The target, a biotin/lipoyl-binding protein from an Anaerolineae bacterium: MTMVTVTVDGQQFQVDVTSSLTHNDDLTVICKGQLRHVSVSSIESVEQIEWVVIDGRPYEVVVDPNLRWIKVFDGLHQIEVQDRSISLARPVSGDGRVKAPIPGLVVRLCVELGDEVAVGEPLLVLEAMKMENEILAPRSGKVTELNVSEGTSVKLGDLLVEIS

The starting design, a 90-residue minibinder: MSKIYQIIVEYEGKDKITVAELKYILKNALASVNDDGDYIFVSIHYIVKDENGEEKPRGVFLWLKSLEDIDKMGEPKPLKNLKYILTELN

Predicted complex (target, then binder):
């Protein structure tokens, strides 16, 4: 899954992209709060893309290999792409031991030591690549360890919270 | 070994997906997924608009011992016209 901020002629868009499990050349995109189905003429490199199909309608495109511009039917547009994708690792979270699924900065604690929590209850918020990510309780229980505070930088797999 | 699911959700709420809304999303998106005893990691990704119309990306991360644990999340809140994409990572 790819998540980017795209600036087009000075206007920013948040764009989330994933590919189909069964058809790797088919993409699904969320932009402006809408899901769209996109097919591309090449997935190997951006300079090989000659057209895209968005919701069944084809568009001719030329994409700068350095992602500084795109040319479409009405001309050339300046773009800037900032990657905000999350690299997901498979940390083994033990029963009740909540570990960081991504590196980031703890910007909010939602619980205190000794609190009772339920499955799905927010424990804390990590900020990574200008995106807030809620870390939820994997089980019901009591917060018996809280190994971070607001402002703590965490690495992938760091123990954040223990619920017993 | 664990299974990883990513869910991209079209969300129309003001701030963030609530726990009740999250249960509804999970029950719908994972309805056809078989529970074979593996631990499940779920990430949910969506975009909200702030009061200035600026798009703010959000993520949610949840480890589950099994799909049955979703039933423990309290009462679901239905979302009108729920649209999402489920991706399983291997």

The site centers on an exposed target strand running from M131 to L136. Strand 3 of the binder pairs with it through backbone hydrogen bonds, while side chains reach the target's loops at R90 to S93, P101 and I102, and V119 and G120. All structures and binding effects here are predicted, not measured, and may be mistaken.

Consider I8V/R58K/F61I. I8, on strand 1, touches target M1, D16 and I30. On strand 3, R58 grazes target M131 and E132, and F61 nestles among target L88, P101, I102, N133 and I135. Predicted binding worsens. K58 gains a salt bridge to target E132, but I61 loses target L88 and I102, and V8 loses target D16. The lost packing probably outweighs the new charge pair.

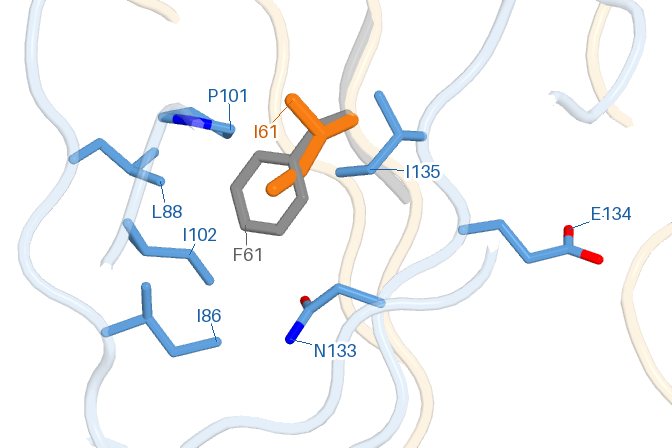
F61I beside target L88, P101, I102 and I135, with the old side chain gray, the new one orange and target residues blue. Here and below, any dashes link polar atoms that lie close in one sampled model; the discussion ignores those that don't recur across predictions.

I8Q/F41S/F61L revisits two of those positions and adds F41, which rests on target L88 and P101 from strand 2. When it is modeled, the complex is greatly destabilized, and no reliable pose emerges. Removing both rings may leave the nonpolar patch around target P101 uncovered. The starting design stands.

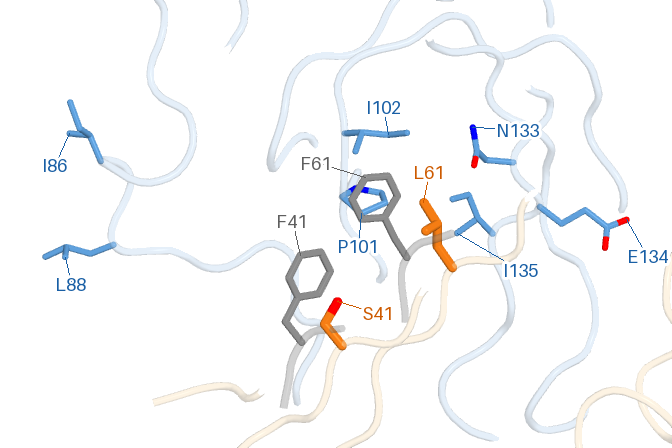
F61L and F41S near target L88, P101, I102 and I135.

I4E/F61Y alters the same ring at 61, along with I4, which lies against target R90 from strand 1. In predicted binding, the mutant is superior and becomes the best design so far. The pose shifts, bringing strand 1 against target R68 and Q78. E4 forms salt bridges with target R68 and R90, while Y61 retains the strand pairing and most of the packing. An acid between two arginines is a plausible source of the gain, though either mutation could contribute.

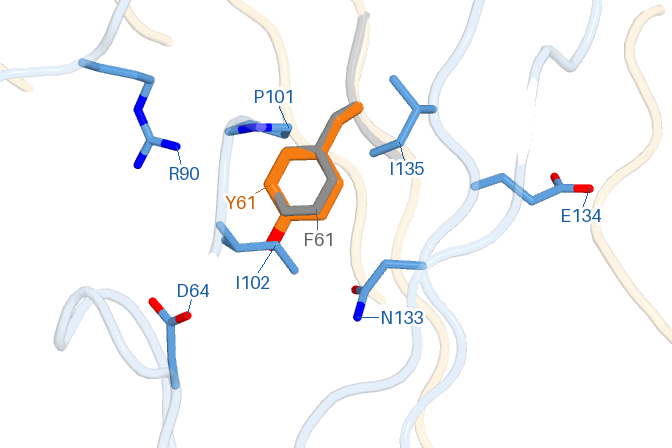
F61Y among target R90, P101, I102 and I135, with the old binder laid onto the new pose.

In V19M/G59Y/L62Y, V19 of helix 1 starts out brushing target G120 and P122, G59 pairs its backbone with target E132 and E134, and L62 touches target L136. Computed binding goes down sharply. There is no dependable pose to inspect, but a ring in place of glycine could crowd the paired strands apart.

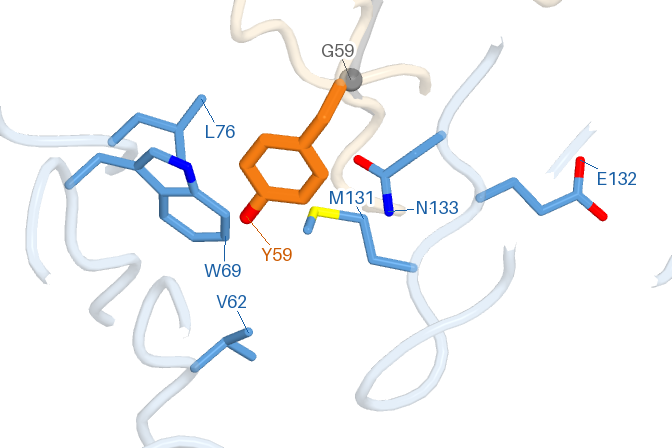
G59Y laid onto the earlier pose, near target W69, M131 and E132.

Take Q6S/V19T, which replaces that valine along with Q6, a strand 1 residue that rests on target R68 and bonds to its backbone. Predicted binding improves, and both mutations are kept. S6 only skims target Q78, while T19 hydrogen-bonds to the backbone of target G120. Threonine offers a hydroxyl on a valine-sized frame, which may suit this loop, although the smaller residue at 6 could matter as much.

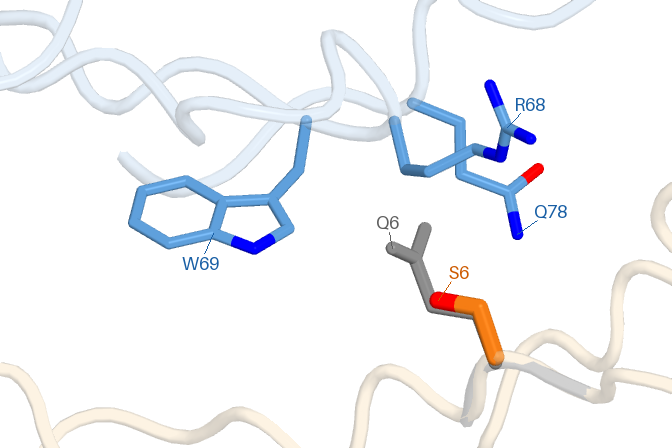
Q6S beside target R68, W69 and Q78.

Y39K/Y61F changes two tyrosines, one on strand 2 against target V92 and G94, the other beside target P101 and I102. The modeled complex is destabilized. K39 retains only target V92, whereas F61 keeps all of the tyrosine's partners. Thinner coverage of the loop is a likely cost, but the missing hydroxyl at 61 cannot be excluded.

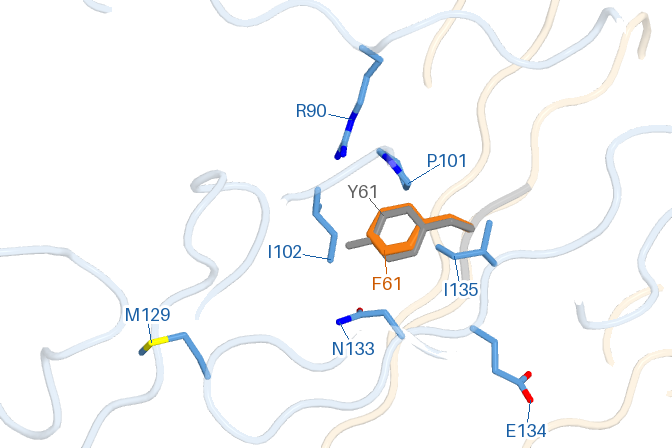
Y61F among target P101, I102, N133 and I135.

W63F/L64I/K65R alters the end of strand 3. W63 lies along target R90 to S93 and bonds to the backbone of target P91; L64 hardly reaches target V119 and P138, or K65 target G94. The mutant is expected to bind less well than the best design so far. I64 and R65 remain peripheral, and F63 meets target V92 to G94 without the hydrogen bond, suggesting that this loop values a polar partner.

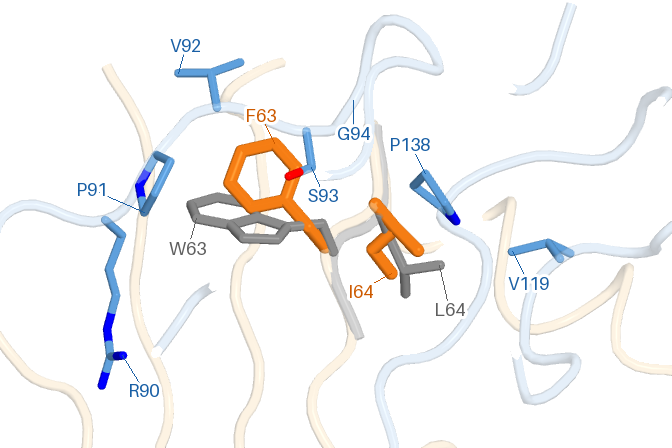
W63F and L64I near target R90 to G94, V119 and P138.

S2I/R58F/W63Q replaces that tryptophan, together with S2, which has no steady partner, and R58, which forms a salt bridge with target E132. Predicted binding goes up, and all three are carried forward. Q63 hydrogen-bonds to the backbone of target P91, S93 and G94, as suits an amide that can both donate and accept. I2 settles against target R90 and V92, and F58 against target E132, which now pairs with binder K16. These gains apparently outweigh the losses, which include the hydrogen bond of T19.

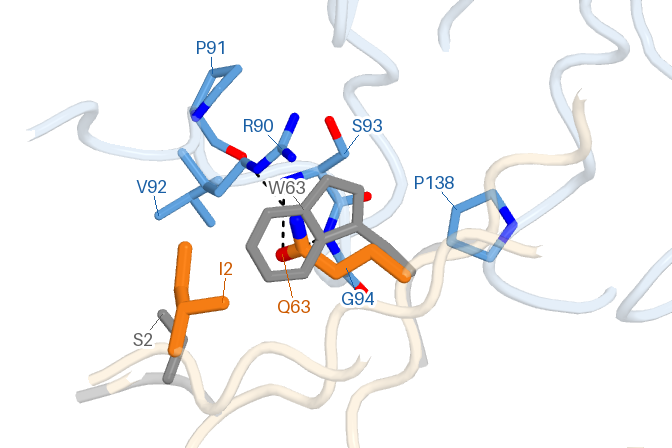
W63Q and S2I along target R90 to G94.

Consider I8W/T19Q, where I8 now lies on target L76 and Q78 and T19 skirts target G120 and P122. Computed binding weakens. W8 reaches target R68, W69 and Q78, and Q19 bonds to the backbone of target G120, but binder H45, I47 and P57 each lose an interaction. The bulky indole may win its contacts at its neighbors' expense.

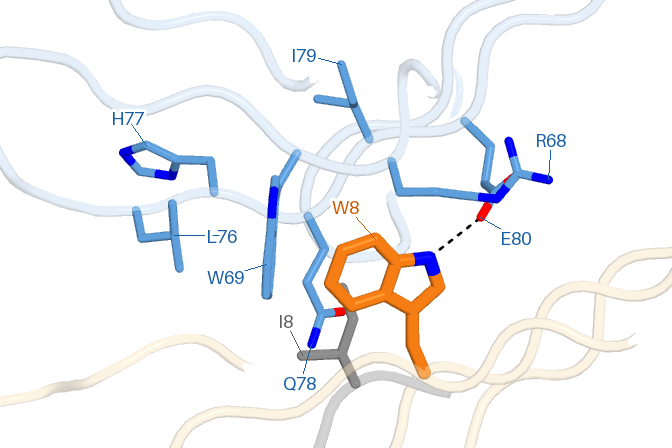
I8W beside target R68, W69, L76 and Q78.

Y61R/L64F exchanges the ring against target P101, I102, N133 and I135, and the leucine just within reach of target V119 and P138. When modeled, the complex is severely destabilized and has no trustworthy pose. A charge probably fits poorly in this largely nonpolar niche, though added bulk at 64 may also hurt.

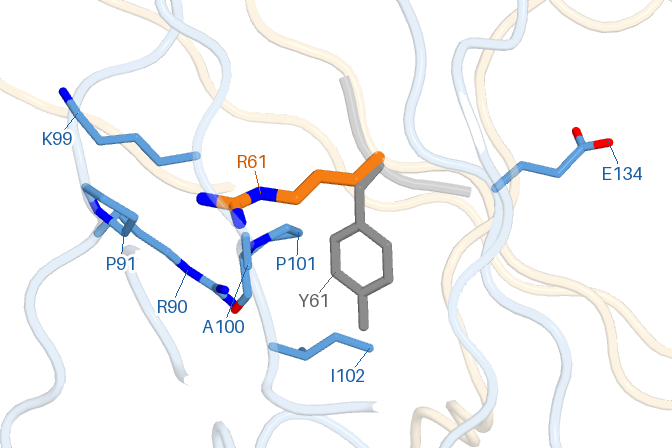
Y61R laid onto the earlier pose, near target R90, P101 and I102.

I2S/T19I removes the isoleucine on target R90 and V92 and the threonine near target G120. In predicted binding, the mutant is far inferior. S2 finds no lasting contact, I19 only grazes target G120 and E121, and binder F41 slips from target P101 to V92. The isoleucine at 2 may help hold this part of the interface in place.

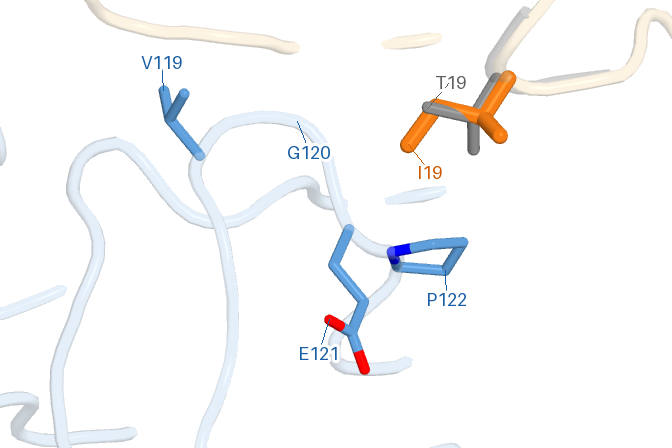
T19I beside target V119 to P122.

H45L/L62I concerns H45 of strand 2, which hydrogen-bonds to target W69 and touches target M131, and L62, on target L136. Expected binding goes down. I62 keeps its partner, but L45 merely leans on target W69. The histidine's combination of a flat ring and polar nitrogens seems the likelier loss.

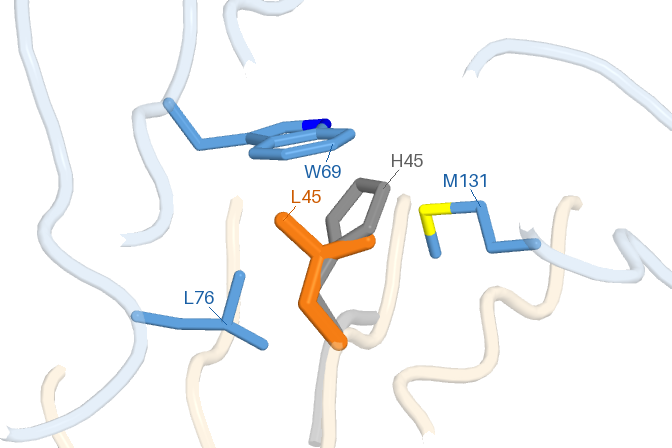
H45L near target W69, L76 and M131.

Take I2K/E4I/I8V, which changes the strand 1 residues facing target R90 and V92, R68 and R90, and L76 and Q78, respectively. Predicted binding worsens greatly. V8 keeps its partners and K2 bonds to the backbone of target R90, but both salt bridges at position 4 vanish. Removing an acid and adding a base beside arginines is probably an electrostatic mismatch.

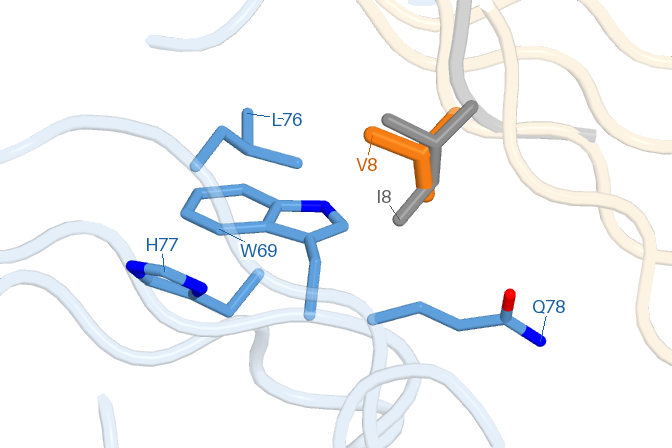
I8V beside target L76 and Q78.

F41L/F58Y/T87F alters F41, on target R90 and P101; F58, on target E132; and T87 of strand 4, hydrogen-bonded to target Q78. The modeled complex is strongly destabilized. Y58 keeps its contact, but L41 no longer reaches target P101 and F87 has no stable partner. Either loss could be responsible, and binder I2 and Q63 also give up interactions.

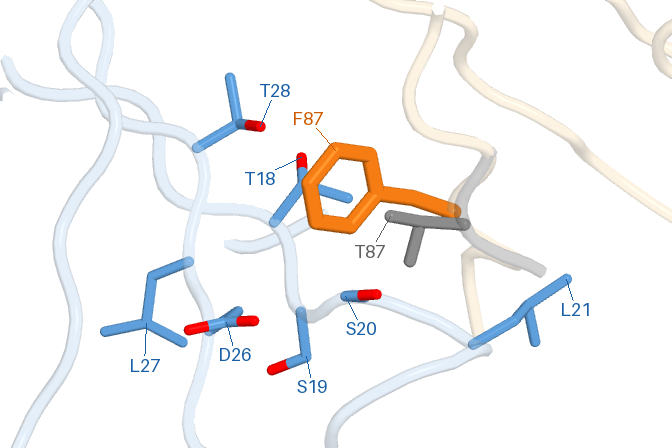
T87F near target T18 to L21 and D26 to T28, with the old binder laid onto the new pose.

Y46A/Q63V trims a strand 2 tyrosine that scarcely meets target L76 and replaces the glutamine bonded to target P91, S93 and G94. The mutant is predicted to be a far weaker binder. A46 stays marginal, and V63 touches only target S93. Valine's side chain cannot form hydrogen bonds, which likely explains much of the drop, although losing the tyrosine could also affect the binder's fold.

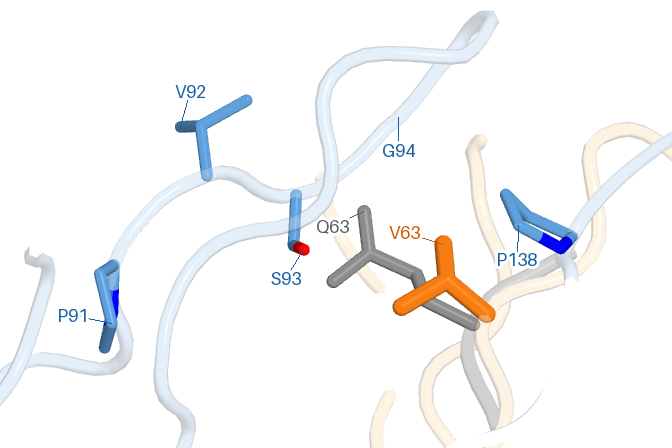
Q63V beside target P91 to G94.

G59L/M73Y changes the glycine paired with target E132 and E134 and a loop methionine resting on target V119 and G120. Computed binding falls steeply, leaving no credible pose. As with tyrosine at 59, a side chain may obstruct strand pairing, though neither substitution is tested alone.

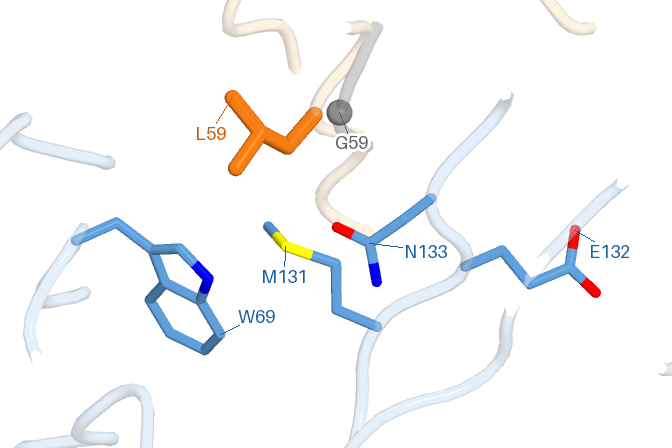
G59L near target W69, M131, E132 and N133.

The best design overall carries S2I/I4E/Q6S/V19T/R58F/F61Y/W63Q. It is predicted to bind far better than the start, through a confidently modeled interface.

Its sequence: MIKEYSIIVEYEGKDKITTAELKYILKNALASVNDDGDYIFVSIHYIVKDENGEEKPFGVYLQLKSLEDIDKMGEPKPLKNLKYILTELN

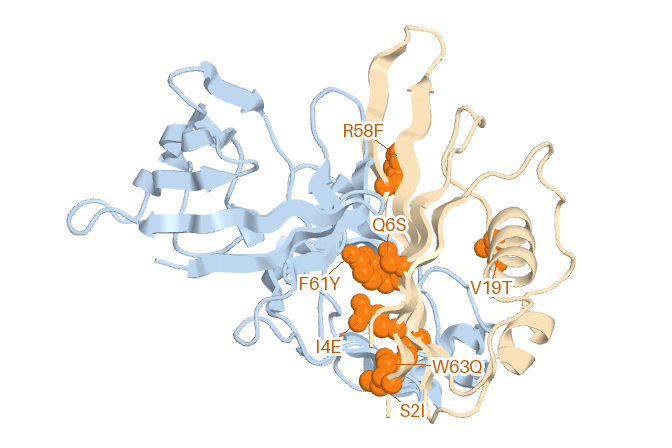
The final complex, with the target pale blue, the binder pale orange and side chains that differ from the start as orange spheres.

Since every mutant combines mutations, the preferences of single positions are inferences. The predictions favor a binder strand paired with target E132 to L136, with glycine at 59 and an aromatic ring, here tyrosine, at 61, joined by F41 over target P101. Around target R90 to G94, they favor a hydrophobic residue at 2, an acid at 4 that also reaches target R68, tyrosine at 39, and glutamine at 63 to bond with the loop's backbone. Binder H45 and T87 supply polar partners for target W69 and Q78, and small hydroxyl-bearing residues appear to suit 6 and 19, though the final contacts do not explain why. The predictions disfavor bulk at 59 or 8, aliphatic or charged residues at 61, a smaller residue at 41, positive charge beside the target's arginines, and nonpolar replacements for the hydrogen-bonding side chains at 45, 63 and 87.